# Side-chain recognition between a nanobody and a nucleotidyl transferase domain

The target, a bacterial polymerase nucleotidyl transferase domain-containing protein: MNDNIINQEKITEVINRIVLGFNPDKIILFGSYATGKPTENSDLDFLIIKNSELTRPERAKELRKLLYGMKVPMDLLVYTPSEIEESINTKYSFVNEVFKTGKTVYERN

The starting nanobody: QLQLVESGGGLVQAGGSMRLSCAASRNILLNEMGWHRQAPGKQRELVAKILFVNIKYADSVKGRFTISRDNTKNTVYLQMNSLKVEDTAVYYCAALDQDDGRTYWGQGTQVTVSS

Predicted starting complex, target first:
Amino acid sequence: MNDNIINQEKITEVINRIVLGFNPDKIILFGSYATGKPTENSDLDFLIIKNSELTRPERAKELRKLLYGMKVPMDLLVYTPSEIEESINTKYSFVNEVFKTGKTVYERN
Amino acid sequence: QLQLVESGGGLVQAGGSMRLSCAASRNILLNEMGWHRQAPGKQRELVAKILFVNIKYADSVKGRFTISRDNTKNTVYLQMNSLKVEDTAVYYCAALDQDDGRTYWGQGTQVTVSS
């Protein structure tokens, strides 16, 4: 029994809390949970797209406060739309790879 | 090979309610799931779709139909209230598989709304 594998209910709860509390434009799940091959040491890996006047570390801190107490190991990356546009046009960028291999779990309208 | 099986269709009087179910053959957590319908002589049209909290309805069914899912049962539902004769159609369950980009379809269930 893989008790350390994050179950579907927890994944859903995290995503819903981000959408309702953080109001992003888009959420992409990437990494092992997106490919269906998580291990006991795997984090949930999320790329979140939302416009913001904050610095990148400040955006992540704000989101972590919203998710406080969930007890789910997560990597949270918050990019603005302009940062996405800049990075996705760069061949072999991290953002490009996330868009190719990740799973969109939320997109505003 | 994702397989989808619809159930719950049948004959109902206008103003009535009906609930459709779609059972998936495997985990659908990361799939955008939906209901489409096709009336005789018309093209298949989107009725509703759902991915986590992101839900969209066709204008013709807003306020009357509700899509939901139960991930523990790999099942998607369509609750249809205040049914009209124009809702008569074959209703198809659909799943978008993000790995291959393909949409998988059920075989459909007939809904007939009589006046």

The site spans helix and strand. The target's helical side presents Gln8, Ile11, Thr12, Ile15, Asn16 and Val19, while its strands supply Leu29 and the stretch from Lys103 to Glu107, with Asn109 just beyond. Both chains are numbered sequentially, without an antibody scheme, and all edits are to the binder, whose recognition loops are CDR1, CDR2 and CDR3.

Every structure and binding outcome here is a computed prediction, untested by experiment.

## 1. Positions 30 and 98

The first round changes leucine 30 to phenylalanine and glutamine 98 to glutamate, for a large predicted loss against the starting design. There, Leu30 in CDR1 rests against target Leu29 and Lys103, while Gln98 in CDR3 touches that lysine and hydrogen-bonds to the target backbone at Thr104. Glutamate lacks glutamine's hydrogen-bond donor, which may matter, but the variant cannot be placed reliably.

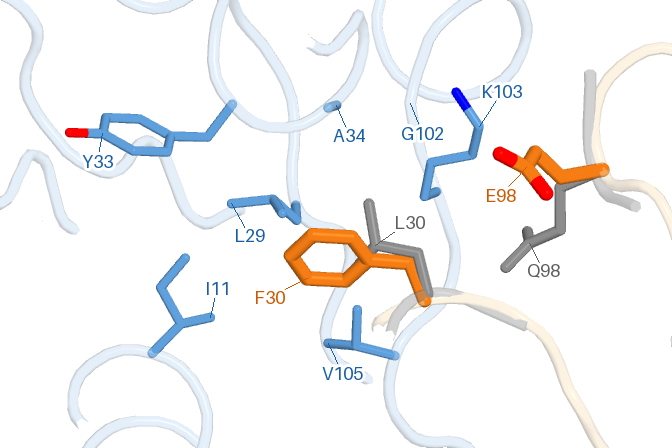
Leucine 30 to phenylalanine and glutamine 98 to glutamate are overlaid on the earlier pose, with old side chains gray, new ones orange, and target residues, including Leu29 and Lys103, blue. Here and below, any dashes link polar atoms that lie close in one sampled model; some don't hold up in repeat predictions, and the text doesn't count them.

## 2. Positions 51 and 53

With leucine 51 to valine and valine 53 to isoleucine, both in CDR2, the nanobody is expected to be a much weaker binder. Leu51 originally meets target Val105, and Val53 meets target Asn16 and Val19. No dependable binding mode emerges. Both edits preserve hydrophobicity, so size or branching is the likelier problem.

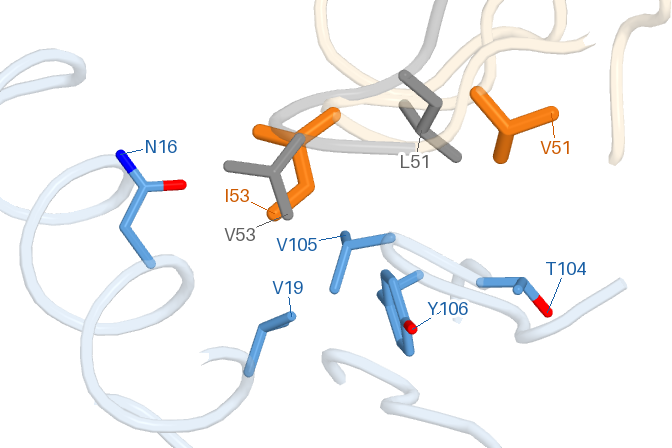
Leucine 51 to valine and valine 53 to isoleucine appear with target Asn16, Val19 and Val105.

## 3. Positions 52 and 98

Changing phenylalanine 52 to leucine and glutamine 98 to lysine is predicted to destabilize the complex greatly. Phe52 in CDR2 bridges helix and strand through target Thr12, Ile15 and Val105. The new contacts are unresolved, though a lysine replacing Gln98 could be repelled by target Lys103.

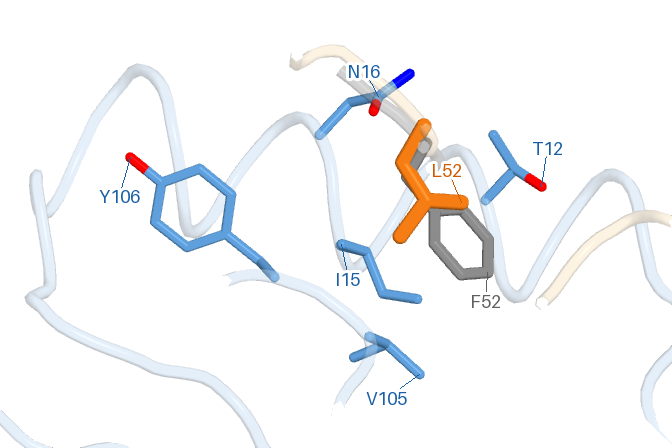
Phenylalanine 52 to leucine is shown with target Thr12, Ile15 and Val105.

## 4. Positions 29 and 98

Leucine 29 to isoleucine with glutamine 98 to arginine brings a large predicted loss, leaving the starting design as the current lead. Binder Leu29, in CDR1, lies against target Gln8 and Ile11. Altered branching there or positive charge near target Lys103 might be responsible, but the variant's placement is too uncertain to tell.

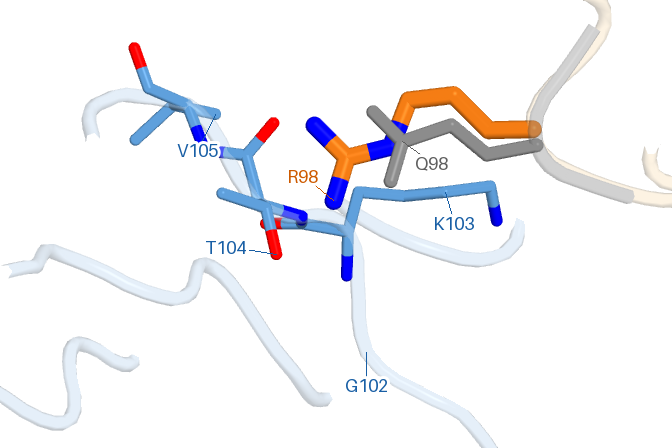
Glutamine 98 to arginine is overlaid on the earlier pose beside target Lys103 and Thr104.

## 5. Positions 29 and 30

Leucine 29 to phenylalanine with leucine 30 to phenylalanine is predicted to be beneficial, and this variant becomes the current lead. Phe29 retains target Gln8 and Ile11. Phe30 keeps target Leu29 and Lys103 and adds Ala34 and Val105, while binder Gln98 gains packing against target Thr104. The broader rings plausibly cover this surface more fully. Phe30 also features in round 1, so suspicion there shifts toward the glutamate.

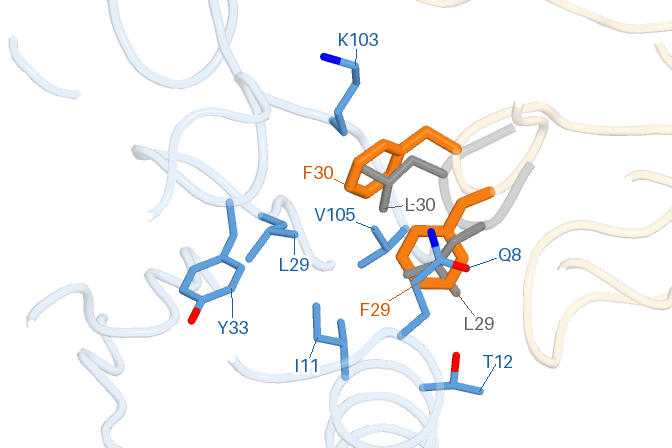
Leucine 29 to phenylalanine and leucine 30 to phenylalanine appear with target Gln8, Ile11, Leu29 and Val105.

## 6. Positions 98 and 99

This round takes glutamine 98 to asparagine and aspartate 99 to tryptophan, and is predicted to be strongly deleterious. In the current lead, Gln98 bonds to the target backbone and Asp99 forms a salt bridge with target Lys103. The variant has no convincing fit; asparagine may be too short, and tryptophan cannot supply the charge.

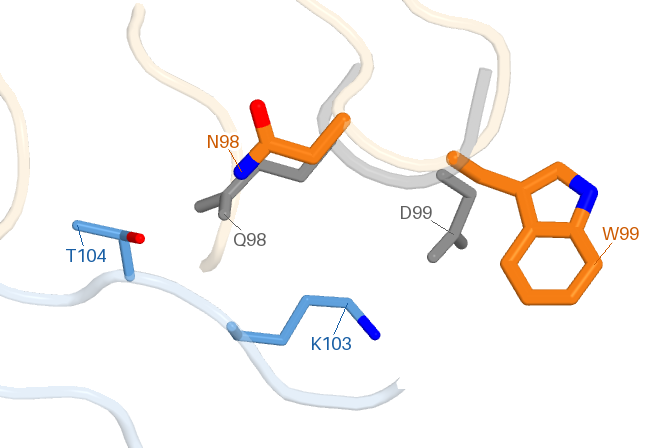
Glutamine 98 to asparagine and aspartate 99 to tryptophan are overlaid on the earlier pose near target Lys103 and Thr104.

## 7. Positions 29 and 30

After phenylalanine 29 to arginine and phenylalanine 30 to threonine, the design is expected to be a far weaker binder. The rings that cover target Ile11, Leu29 and Val105 are gone, and no clear pose remains. Charged or small polar replacements probably suit this nonpolar patch poorly.

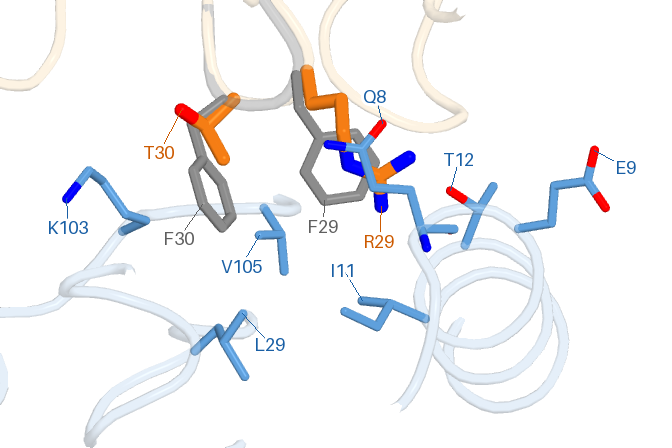
Phenylalanine 29 to arginine and phenylalanine 30 to threonine are overlaid on the earlier pose by target Ile11, Leu29 and Val105.

## 8. Positions 51 and 54

Leucine 51 to methionine with asparagine 54 to methionine gives a predicted loss. These CDR2 positions still touch target Val105 and Tyr106, respectively, but the hydrogen bond from Asn54 to the backbone of target Glu107 disappears. Methionine has no side-chain amide, which may explain the cost.

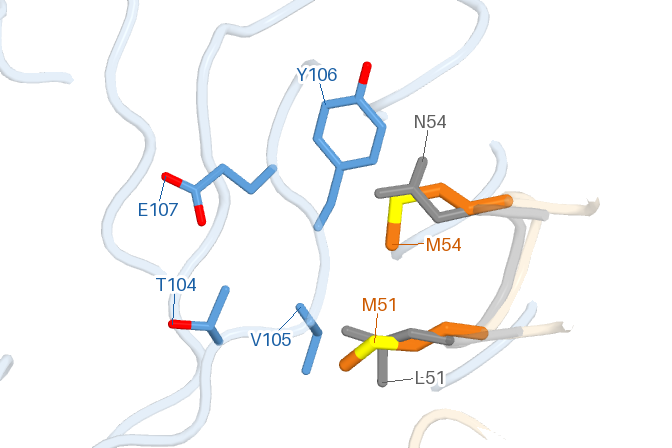
Leucine 51 to methionine and asparagine 54 to methionine appear with target Val105, Tyr106 and Glu107.

## 9. Positions 52 and 103

Changing phenylalanine 52 to isoleucine and threonine 103 to tyrosine is predicted to stabilize the complex greatly, and both edits enter the current lead. Ile52 meets the same target residues as the ring: Thr12, Ile15 and Val105. Binder position 103, in CDR3, has no persistent contact before or after, and Val53 loses target Val19. These contacts do not explain the gain, and neither edit can be credited alone.

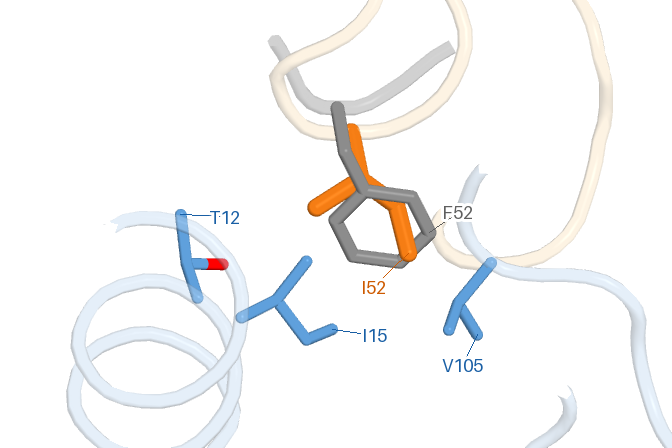
Phenylalanine 52 to isoleucine is shown with target Thr12, Ile15 and Val105.

## 10. Positions 27 and 29

Asparagine 27 to serine with phenylalanine 29 to arginine produces a large predicted loss. In the current lead's CDR1, Asn27 hydrogen-bonds to target Gln8, and Phe29 leans on target Gln8 and Ile11. The variant cannot be positioned with confidence, echoing round 7 and suggesting, without proving, that arginine is unsuitable here.

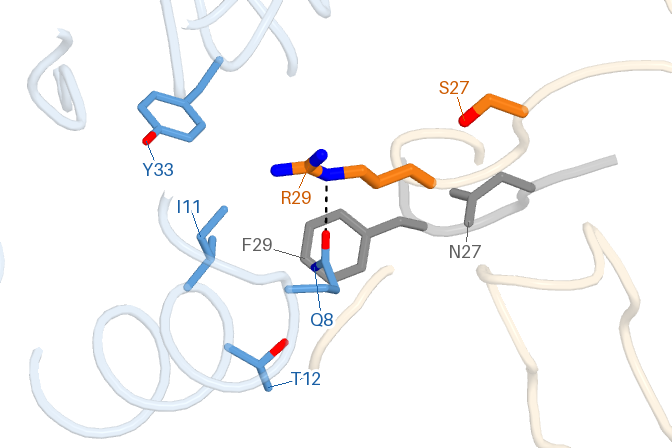
Asparagine 27 to serine and phenylalanine 29 to arginine appear with target Gln8 and Ile11.

## 11. Positions 52 and 98

Together, isoleucine 52 to leucine and glutamine 98 to lysine are predicted to be highly deleterious. The edits touch both the packing around target Ile15 and the hydrogen bond to target Thr104. As in round 3, this pair of replacements yields no trustworthy complex, and their effects remain inseparable.

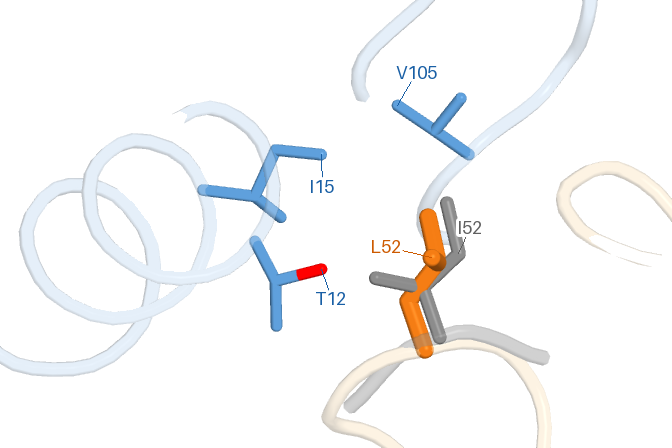
Isoleucine 52 to leucine is shown with target Thr12, Ile15 and Val105.

## 12. Positions 52 and 56

Isoleucine 52 to phenylalanine with lysine 56 to glutamine is predicted to destabilize the complex severely. Phe52 keeps target Ile15 and Val105 but misses Thr12, while Val53 regains target Val19. Position 56, in CDR2, trades packing against target Asn109 for a hydrogen bond to it. Isoleucine may fit between helix and strand better than the ring, although the glutamine could also carry the cost.

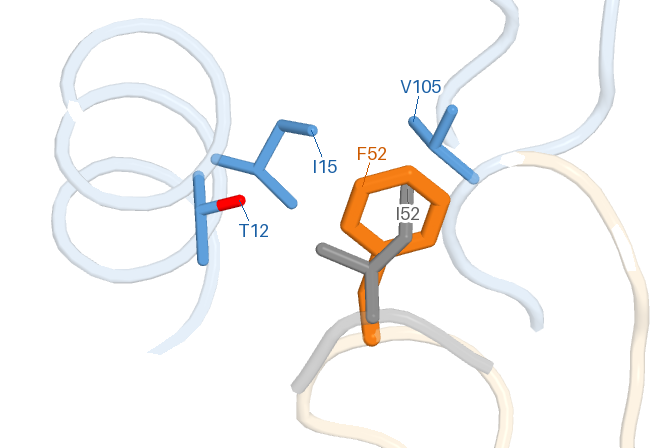
Isoleucine 52 to phenylalanine is shown with target Thr12, Ile15 and Val105.

## 13. Positions 30 and 52

With phenylalanine 30 to asparagine and isoleucine 52 to tryptophan, the nanobody is expected to be a much weaker binder. Both original residues touch target Val105, and the variant finds no well-defined position. Asparagine presumably gives up nonpolar coverage, while tryptophan may crowd the site.

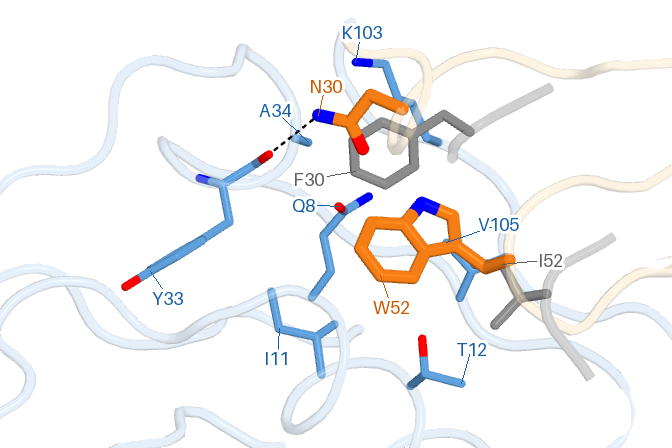
Phenylalanine 30 to asparagine and isoleucine 52 to tryptophan appear with target Thr12, Lys103 and Val105.

## 14. Positions 30 and 98

This round combines phenylalanine 30 to tyrosine with glutamine 98 to tyrosine, at a large predicted loss. Tyr30 preserves contact with target Leu29, Lys103 and Val105. Tyr98 still touches target Thr104 but forfeits the backbone hydrogen bond and the contact with target Lys103. That points toward position 98, though burying the Tyr30 hydroxyl could contribute.

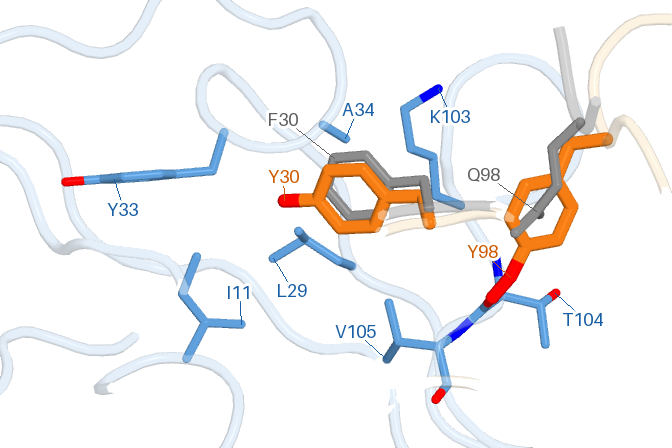
Phenylalanine 30 to tyrosine and glutamine 98 to tyrosine appear with target Leu29, Lys103 and Thr104.

## 15. Positions 54 and 98

Asparagine 54 to phenylalanine with glutamine 98 to tyrosine is predicted to be strongly deleterious. Rings replace the amides that bond to the target backbone at Glu107 and Thr104. The variant's orientation is uncertain, consistent with those bonds helping to align the binder along the strand.

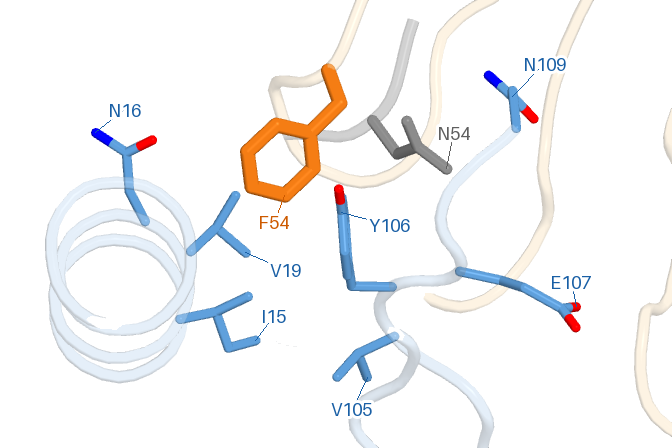
Asparagine 54 to phenylalanine is shown with target Tyr106, Glu107 and Asn109.

## 16. Positions 51 and 56

Changing leucine 51 to tryptophan and lysine 56 to glutamine is predicted to destabilize the complex substantially. Leu51 in the current lead touches target Thr104 and Val105; tryptophan extends to Tyr106 and Glu107. Binder Val53 and Asn71 also gain target Ile15 and Gln8, respectively. However, Ile52 loses target Thr12 and Ile15, Asn54 loses its backbone bond, and Gln56 no longer holds target Asn109. The bulky ring may win contacts by displacing more valuable ones.

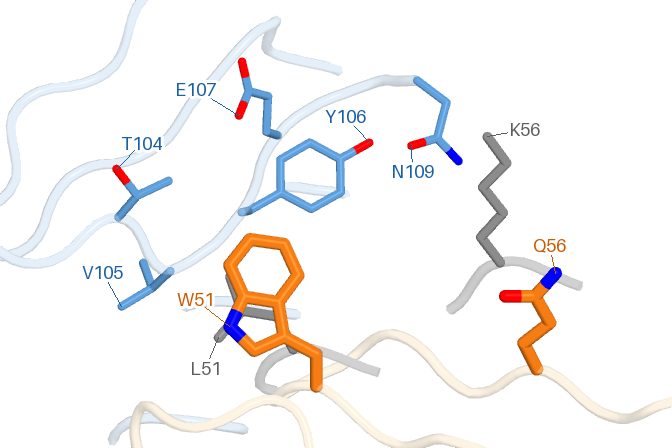
Leucine 51 to tryptophan and lysine 56 to glutamine appear with target Val105, Glu107 and Asn109.

## 17. Positions 51 and 52

Leucine 51 to glycine with isoleucine 52 to threonine brings a large predicted loss. Gly51 makes no lasting contact, and Thr52 keeps only target Val105. New contacts, from Phe30 to target Ala34 and from Val53 to target Ile15 and Tyr106, apparently cannot replace the hydrophobic bulk removed.

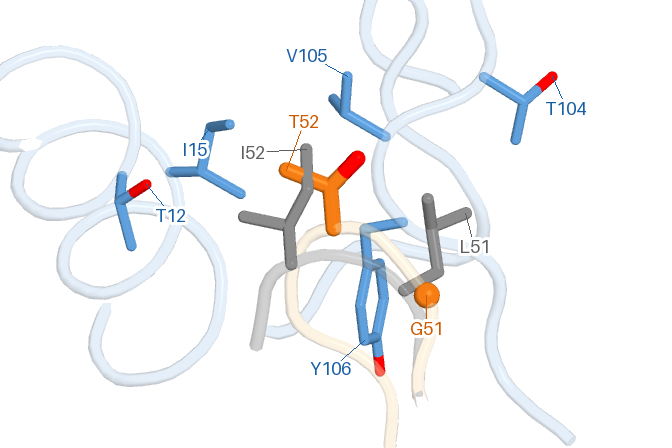
Leucine 51 to glycine and isoleucine 52 to threonine appear with target Thr12, Ile15 and Val105.

## 18. Positions 27 and 51

After asparagine 27 to histidine and leucine 51 to isoleucine, the design is expected to be a far weaker binder. His27 drops the hydrogen bond to target Gln8, and Ile51 only grazes target Thr104 and Val105. Since leucine and isoleucine are isomers, the looser packing likely reflects shape.

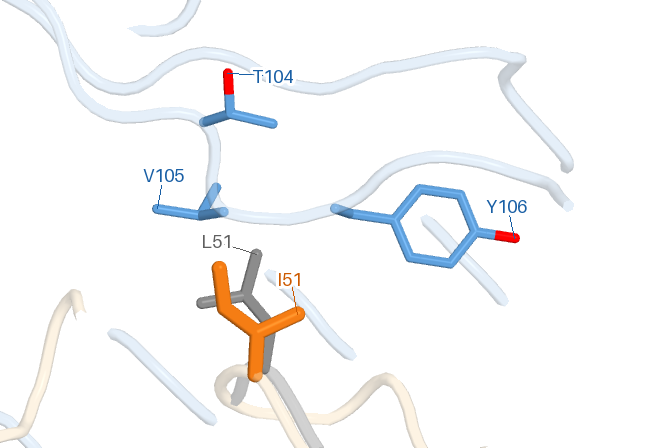
Leucine 51 to isoleucine is shown with target Thr104, Val105 and Tyr106.

## 19. Positions 96 and 103

Leucine 96 to tyrosine with tyrosine 103 to tryptophan gives a predicted gain, and both edits join the current lead. Neither CDR3 position steadily touches the target, before or after. The larger rings might support the loop's conformation, but the contacts offer no explanation.

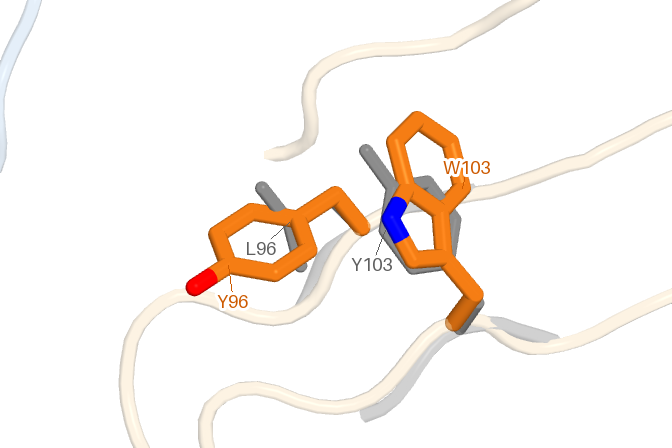
Leucine 96 to tyrosine and tyrosine 103 to tryptophan are shown, with no target residue near enough to draw.

## The best design

The round 19 variant ranks highest and is expected to be a much stronger binder than the starting design, from which it differs by Phe29, Phe30, Ile52, Tyr96 and Trp103.

Its sequence: QLQLVESGGGLVQAGGSMRLSCAASRNIFFNEMGWHRQAPGKQRELVAKILIVNIKYADSVKGRFTISRDNTKNTVYLQMNSLKVEDTAVYYCAAYDQDDGRWYWGQGTQVTVSS

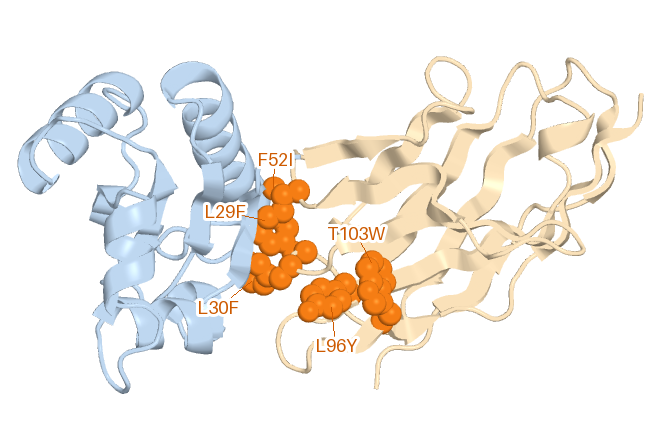
The final complex shows the target in pale blue and the binder in pale orange, with side chains that differ from the start as orange spheres.

## What this target wants

The predictions favor a closely fitted hydrophobic center. Binder Phe29 covers target Gln8 and Ile11, and Phe30 covers target Leu29, Lys103 and Val105. In CDR2, medium aliphatic side chains fare best: Leu51 against target Val105, Ile52 between that valine and the helix, and Val53 beside target Asn16.

Around this center, they favor amides at binder positions 27, 54 and 98, bonding respectively to target Gln8, to the Glu107 backbone and Asn109, and to the Thr104 backbone. Binder Asp99 pairs with target Lys103, and Lys56 rests against target Asn109. Aromatic residues at binder positions 96 and 103 accompany predicted gains without steady target contact.

Because the edits come in pairs, individual preferences remain inferences. The predictions discourage replacing the backbone-bonding amides, putting charged or small polar residues at binder positions 29 and 30, and changing the size or branching of Leu51, even when a larger side chain touches more of the target.